The target is the RNA polymerase-binding transcription factor DksA from Planctomycetales.

Target sequence: MPDKQFIATMKQVLLELECELTERLSHDIDAERPGIDSAVGRLSFIDAYQQHEMDLNTRRRSAAQLASVHGALARIEKGNYGICERCGQEIDPERLEYLPETPFCTDCNT

Starting nanobody, numbered sequentially along the chain: QVQLVESGGGLVQAGGSLRLSCTASGRTSLIFAMAWFRQAPGKEREFLATVGWILGKEYYMDSVKGRFTISRDKGKNTVYLQMDSLKPEDTAVYYCTAENYVTRNFPYWGQGTQVTVSS

Backbone model:
């Protein structure tokens, strides 16, 4: 059963992410980049924490991410956040921490 | 828009201990992980450990597991690296990093802090 405090924390993250993505799409600022690009750093974060790498900072990707964020917020309102929409299994909390907007568990990703 | 300030580096004798700190400031609300790296002279930058910000799960490279401990204090926006049983081979510049949900794969980096372990 999903932990109520964890869901409240993820809701706060999703609301802040919604705000930031909305701002980026209104100003075409998706091209901003961090000051350091290290293959070791990037791969180590992904390998140590999550199995997937996400590409950021394009307009289409930001819009798709925002749509997923809206879907996740709606699922919180309906009380089914953290349940895979394909298989009905609980999504691993570590996956939700990394990718809070995902509707699918790792096995069911599309 | 995130700044990382490291502290706690210095000179220590082999077998000794140091505790590194790294405090994040700026727009920190979307940080989901912080990590430590190091780079010794003439070597590639090496990942050491990471901690997830919400759940607190820790991951370590085998080379430091058992000697180094990563931890975080969410209230202070601070990550720590407790380094015990230090060896001359641990001499390096140590870097703190932070990843946030918007700029995934392009973490913020601190300036680094020097750790020197004498034999």
């Amino acid at each position: 059963m999903p932990d109520k405090q964890f869901i409240a924390t993820m809701k706060q993250v999703l609301l802040e992410l919604e705000c930031e993505l909305t701002e980026r799409l209104s100003h075409d600022i998706d091209a901003e980049r961090p000051g350091i690009d290290s293959a070791v750093g990037r791969l180590s974060f992904i390998d140590a924490y999550q199995q997937h790498e996400m590409d950021l900072n394009t307009r289409r990707r930001s819009a798709a991410q925002l749509a997923s964020v809206h879907g996740a917020l709606a699922r919180i309102e309906k009380g089914n956040y953290g349940i895979c929409e394909r298989c009905g299994q609980e999504i691993d909390p570590e996956r939700l921490e990394y990718l809070p907007e995902t509707p699918f568990c790792t096995d069911c990703n599309t | 828009q995130v700044q990382l300030v490291e502290s706690g580096g210095g000179l220590v004798q082999a077998g000794g201990s140091l505790r590194l700190s790294c405090t994040a400031s700026g727009r920190t609300s979307l940080i989901f992980a912080m990590a430590w790296f190091r780079q010794a002279p003439g070597k590639e930058r090496e990942f050491l450990a990471t901690v997830g910000w919400i759940l607190g799960k820790e991951y370590y490279m085998d080379s430091v597991k058992g000697r180094f401990t990563i931890s975080r204090d969410k209230g202070k926006n601070t990550v720590y690296l407790q380094m015990d049983s230090l060896k001359p081979e641990d001499t390096a510049v140590y870097y703190c990093t932070a990843e946030n949900y918007v700029t995934r794969n392009f973490p913020y980096w601190g300036q680094g802090t020097q750790v020197t372990v004498s034999s």

All structures and binding outcomes here are computed predictions, not measurements.

## Mutant 1: positions 53 and 101

Changing Trp53 to Arg in CDR2 and Tyr101 to Leu in CDR3 is disfavored by the calculation. Arg53 adds a salt bridge to target Glu16, but Leu101 touches only target Glu16 and Leu17. The tyrosine covers target Val13, Leu17, Glu97 and Pro100 and hydrogen bonds to the Glu97 backbone. Losing that reach may outweigh the new charge pair. The starting design remains the reference.

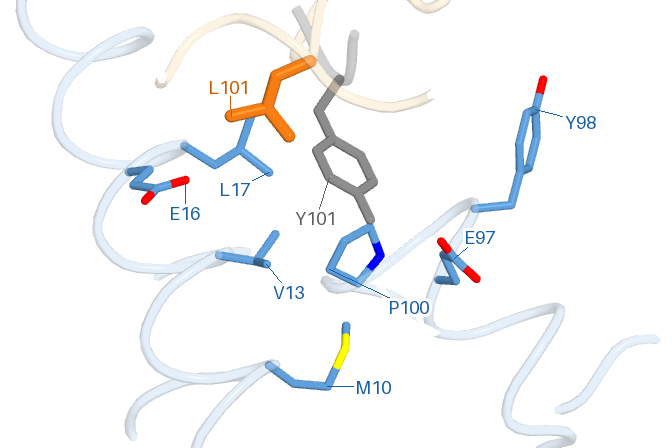
Tyr101 to Leu near target Val13, Leu17, Glu97 and Pro100, with the old side chain gray, the new one orange and target residues blue. Dashes in these pictures mark polar contacts in a single prediction; the text counts only contacts that most of the models share.

## Mutant 2: positions 32, 52 and 101

Phe32 to Asn, Gly52 to Ser and Tyr101 to Leu together leave the prediction about level. In CDR1, Asn32 gives up the ring's packing against target Tyr98. Leu101 keeps target Leu17 and Pro100 but lacks the tyrosine's hydrogen bond, while Ser52 forms one to target Glu97. Gains and losses may cancel, and the reference stays.

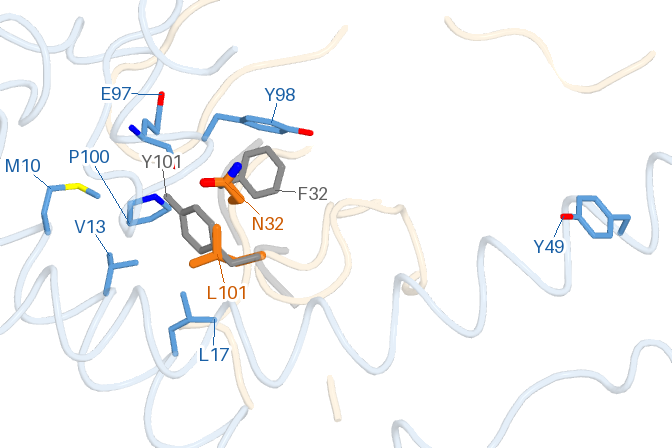
Tyr101 to Leu and Phe32 to Asn, with target Leu17, Glu97, Tyr98 and Pro100.

## Mutant 3: positions 34 and 106

The calculation disfavors Met34 to Val in CDR1 with Phe106 to Tyr in CDR3. Neither new residue touches the target consistently, and Phe106 only grazes target Ile36, so direct contacts explain little. The pose moves, and binder Arg104 loses its salt bridge to target Glu101. Neither replacement is kept.

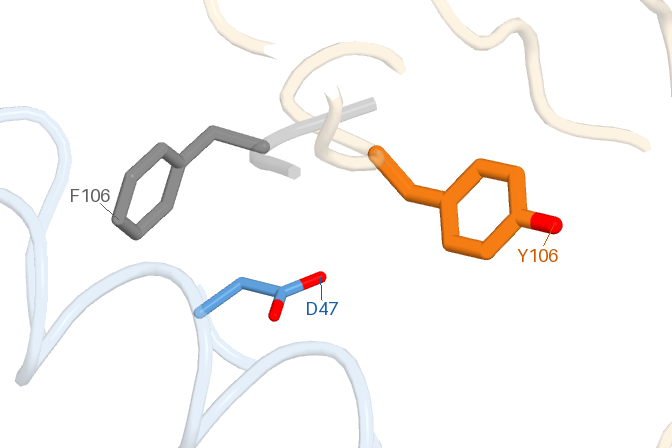
Phe106 to Tyr near target Asp47, with the old binder overlaid on the new pose.

## Mutant 4: position 52

Gly52 to Ser, on its own, is favored by the calculation. Glycine hardly reaches target Glu97, whereas serine hydrogen bonds to it. A small hydroxyl seems well suited beside this glutamate, which the neighboring CDR2 backbone already holds. As the pose adjusts, binder Ser29 packs against target Glu16 and binder Phe32 against Glu97, although binder Arg104 loses its salt bridge. This mutant becomes the reference.

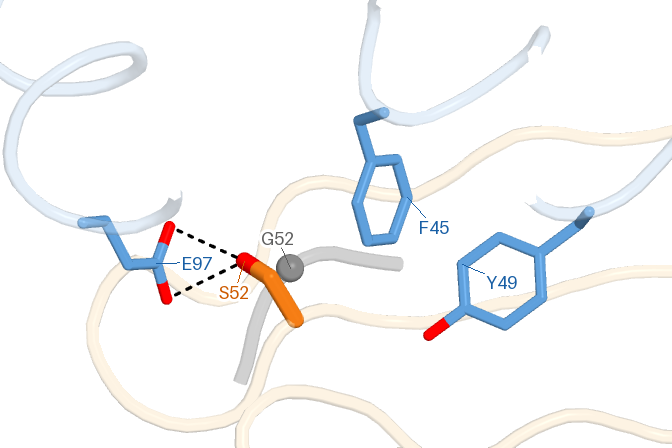
Gly52 to Ser, with target Phe45, Tyr49 and Glu97.

## Mutant 5: position 101

Tyr101 to Val is strongly disfavored. In the reference, the ring lies against target Val13 and Pro100, and the residue hydrogen bonds to the backbone of target Glu97. Valine merely brushes target Val13 and Leu17. This single replacement suggests that a short hydrophobic side chain cannot span the site. Tyr101 stays.

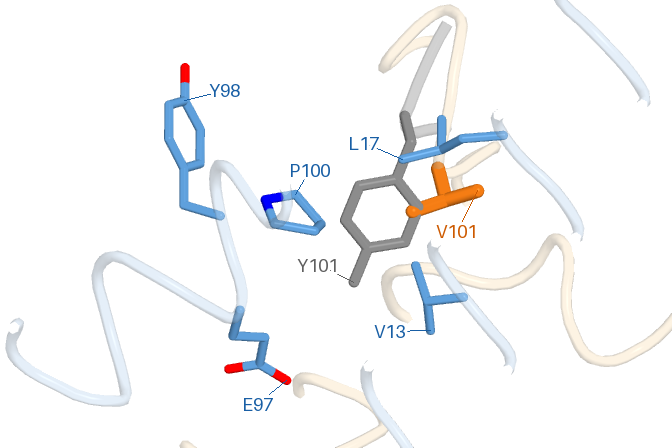
Tyr101 to Val, with target Val13, Leu17, Glu97 and Pro100.

## Mutant 6: positions 32, 35 and 105

Combining Phe32 to Thr, Ala35 to Val and Asn105 to Ser gives a mutant the calculation disfavors. Val35 and Ser105 pick up contacts with target Phe45 and Pro34, respectively. Thr32, however, loses the ring's packing on target Glu97 and Tyr98, and binder Arg104 stops packing on Tyr98 too. Uncovering that tyrosine may be the cost. The reference is unchanged.

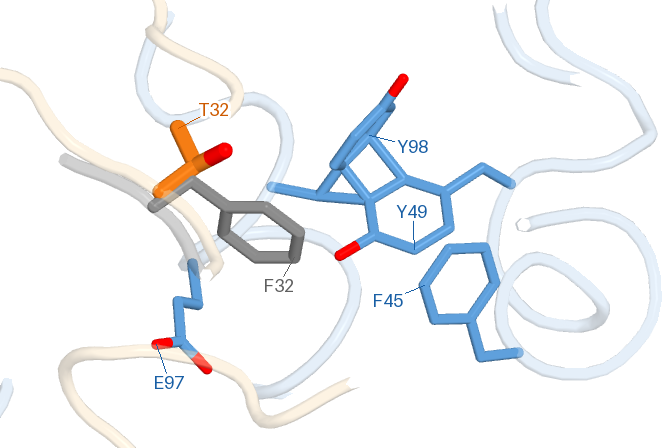
Phe32 to Thr, with target Phe45, Glu97 and Tyr98.

## Mutant 7: position 50

Thr50 to Ala in CDR2 makes no clear difference to the calculation. Neither side chain has a lasting target contact. Elsewhere, binder Tyr101 gains a backbone hydrogen bond to target Gln65, and binder Ser29 loses its packing on target Glu16. Thr50 is retained.

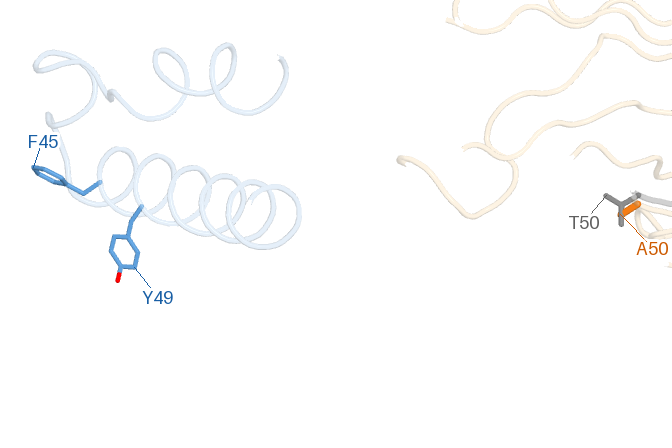
Thr50 to Ala, with target Phe45 and Tyr49.

## Mutant 8: position 29

With Ser29 to Val in CDR1, the mutant is neither favored nor disfavored. Valine trades the serine's hydrogen bond to target Glu16 for added packing on target Val13, and binder Arg27 forms a salt bridge with Glu16. The hydrogen bond appears dispensable, but the replacement is not adopted.

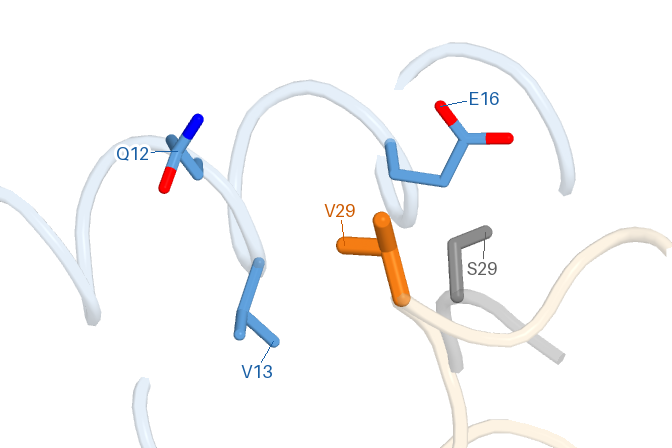
Ser29 to Val, with target Gln12, Val13 and Glu16.

## Mutant 9: positions 55, 101 and 103

The calculation strongly disfavors Leu55 to Val, Tyr101 to Leu and Thr103 to Lys together. In CDR2, the shorter Val55 no longer reaches target Phe6. Leu101 loses target Val13 and the hydrogen bond to the Glu97 backbone. Lys103 in CDR3 brings a positive charge close to target Arg24. Any of these could contribute, and none is kept.

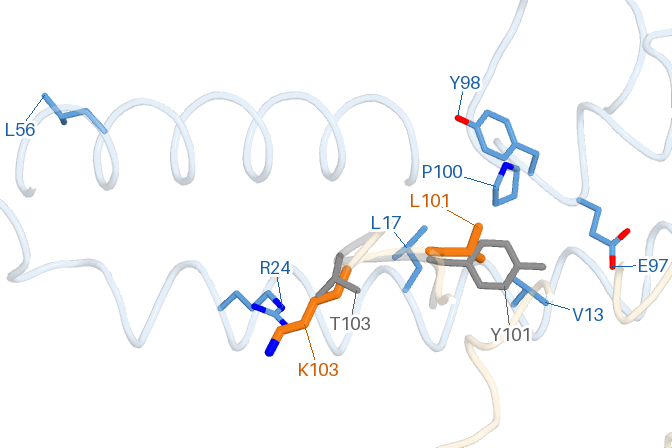
Tyr101 to Leu and Thr103 to Lys, with target Val13, Arg24, Glu97 and Pro100.

## Mutant 10: positions 30, 52 and 103

Leu30 to Ile, Ser52 to Pro and Thr103 to Asp are jointly disfavored. Asp103 forms a salt bridge with target Arg24. But in CDR1, Ile30 keeps only target Glu20, where leucine also covers Glu16 and Leu17, and Pro52 has no hydroxyl for target Glu97. The charge pair apparently does not repay these losses, so the reference stands.

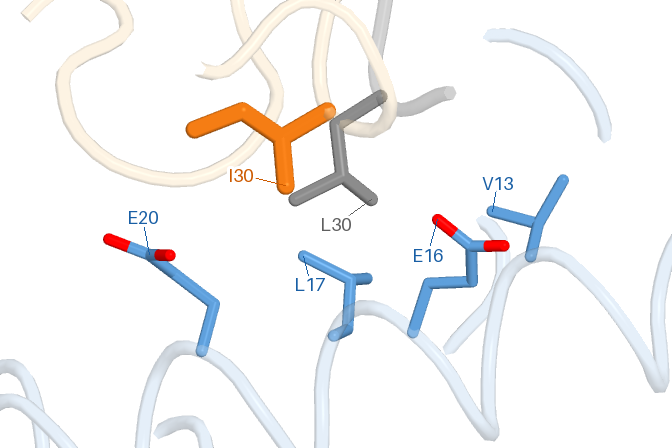
Leu30 to Ile, with target Glu16, Leu17 and Glu20.

## Mutant 11: positions 101 and 104

Pairing Tyr101 to Lys with Arg104 to Lys in CDR3 is heavily disfavored by the calculation. Lys104 preserves the arginine's packing and hydrogen bond at target Tyr98. Lys101 forms a salt bridge with target Glu16 but leaves Val13, Pro100 and the Glu97 backbone, while binder Leu30 slips off target Glu16 and Leu17. Position 101 is the likelier cause. Both replacements are dropped.

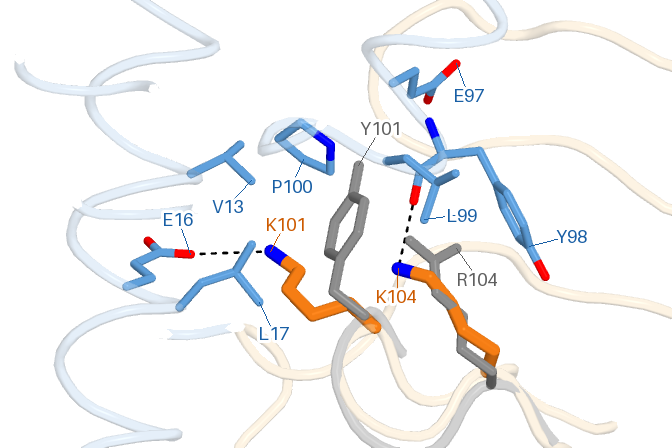
Tyr101 to Lys and Arg104 to Lys, with target Glu16, Leu17, Tyr98 and Pro100.

## Mutant 12: positions 32, 55 and 99

Phe32 to Gly, Leu55 to Val and Glu99 to Asn make a strongly disfavored mutant. The model cannot place it reliably, so its contacts are unknown. In the reference, Phe32 covers target Glu97 and Tyr98, Leu55 rests on target Phe6, Pro93, Glu94 and Glu97, and Glu99 in CDR3 only skims target Tyr98. Shrinking both hydrophobic side chains plausibly removes too much packing. The reference holds.

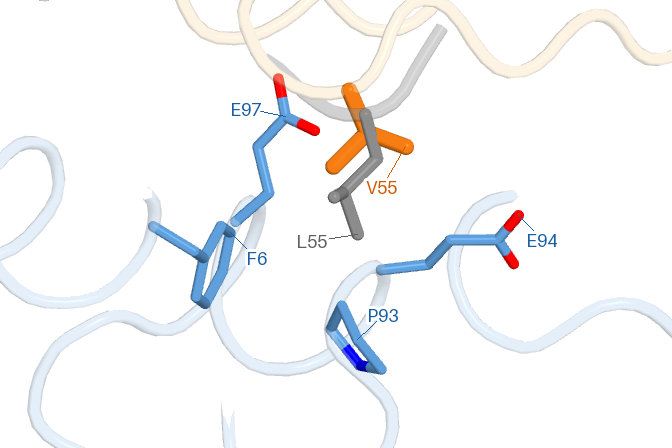
Leu55 to Val, with target Phe6, Pro93, Glu94 and Glu97.

## Mutant 13: positions 57 and 104

The calculation favors Lys57 to Arg in CDR2 with Arg104 to His. Arg57 keeps the packing and salt bridge at target Glu94, and His104 still packs on target Tyr98 and hydrogen bonds to its backbone. These unchanged contacts do not explain the gain. In the shifted pose, binder Arg27 pairs with target Glu16, and binder Tyr101 exchanges its hydrogen bond to target Glu97 for a backbone one to Gln65. Both replacements enter the reference.

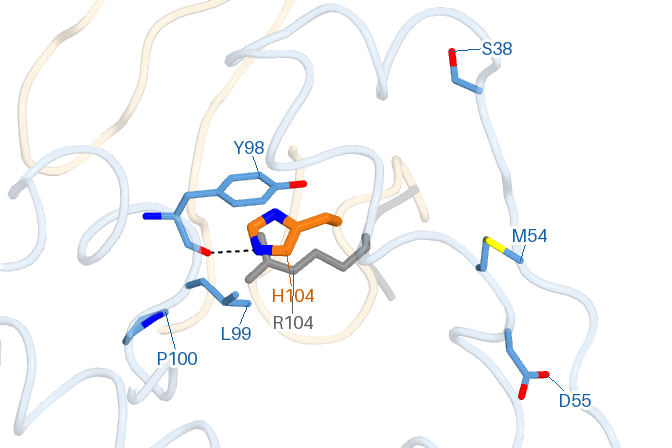
Arg104 to His, with target Tyr98, Leu99 and Pro100.

## Mutant 14: positions 32 and 101

Phe32 to Leu plus Tyr101 to Arg is disfavored. Leu32 holds target Glu97 and Tyr98 but loses Phe45. Arg101 reaches target Val13, Leu17 and the Glu97 backbone, yet gives up Pro100 and Gln65. Binder Leu30 also leaves target Glu16 and Leu17, and binder His104 loses its hydrogen bond. The rings may help seat the neighboring residues, and both are retained.

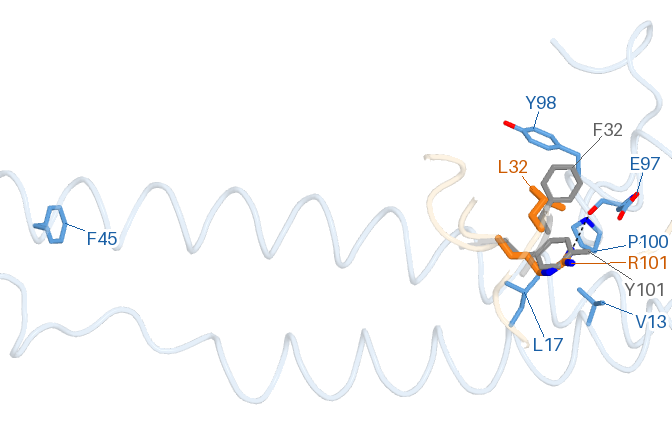
Tyr101 to Arg and Phe32 to Leu, with target Val13, Phe45, Tyr98 and Pro100.

## Mutant 15: positions 29, 53 and 100

Ser29 to Arg, Trp53 to Arg and Asn100 to Ser are favored as a group. Arg29 packs along target Gln12 and Glu16, giving up the serine's hydrogen bond. Arg53, like the tryptophan, touches the target only lightly, and position 100 in CDR3 has no stable contact either way. Binder Tyr101 regains its hydrogen bond to the backbone of target Glu97. Added positive charge may suit this acidic surface, though no single replacement can be credited. This mutant becomes the reference.

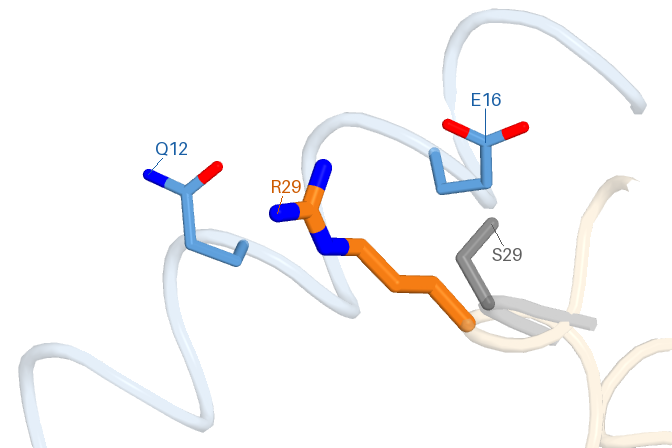
Ser29 to Arg, with target Gln12 and Glu16.

## Mutant 16: position 105

The calculation is essentially indifferent to Asn105 to Glu in CDR3. Neither residue makes a persistent target contact, which fits the lack of change. Asn105 stays.

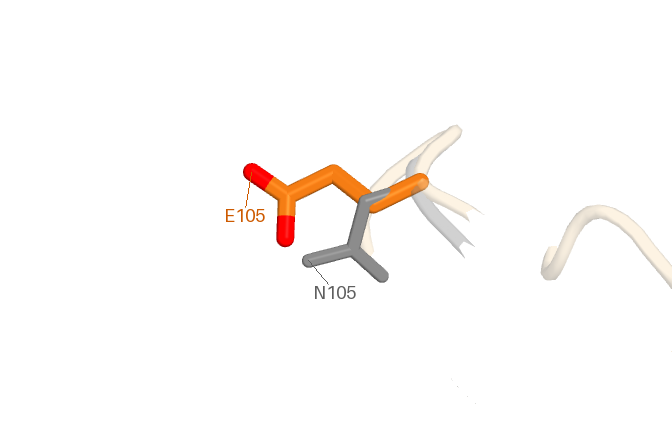
Asn105 to Glu, with no target residue close enough to be drawn.

## What the predictions favor

The best design is mutant 15, which the calculation strongly favors over the start and places with confidence. It carries Ser29 to Arg, Gly52 to Ser, Trp53 to Arg, Lys57 to Arg, Asn100 to Ser and Arg104 to His.

Final sequence: QVQLVESGGGLVQAGGSLRLSCTASGRTRLIFAMAWFRQAPGKEREFLATVSRILGREYYMDSVKGRFTISRDKGKNTVYLQMDSLKPEDTAVYYCTAESYVTHNFPYWGQGTQVTVSS

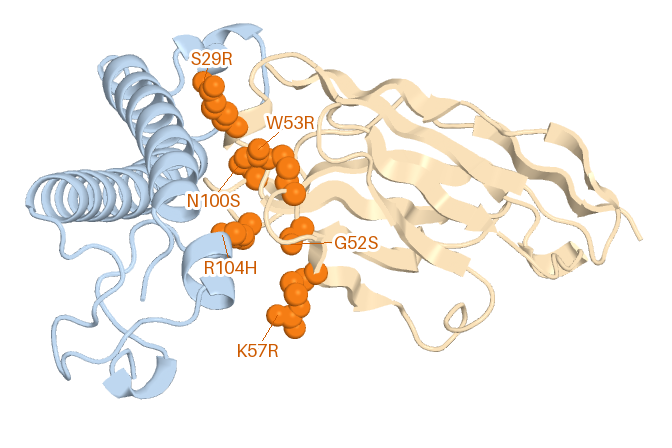
The final complex, with the target pale blue, the binder pale orange and side chains that differ from the start as orange spheres.

The predictions favor a binder built around target Glu97. Binder Ser52 supplies a small hydrogen bond donor, the only gain traced to a single replacement. Binder Ile54 and Leu55 hold Glu97 through their backbones while their hydrophobic side chains cover target Phe6 and its surroundings. Binder Tyr101 provides a large polar aromatic spanning target Val13, Leu17 and Pro100. Binder Phe32 and His104 lay rings against target Tyr98, and binder Leu30 covers the target helix from Glu16 to Glu20.

Around this core, positive side chains match the target's glutamates: binder Arg27 pairs with Glu16, Glu20 and Glu23, and binder Arg57 with Glu94.

The predictions argue against shortening or charging binder position 101, and against trading core packing for a new salt bridge. Shrinking binder Phe32 or Leu55, or placing a positive charge beside target Arg24, also looks unwise, though these appear only alongside other replacements.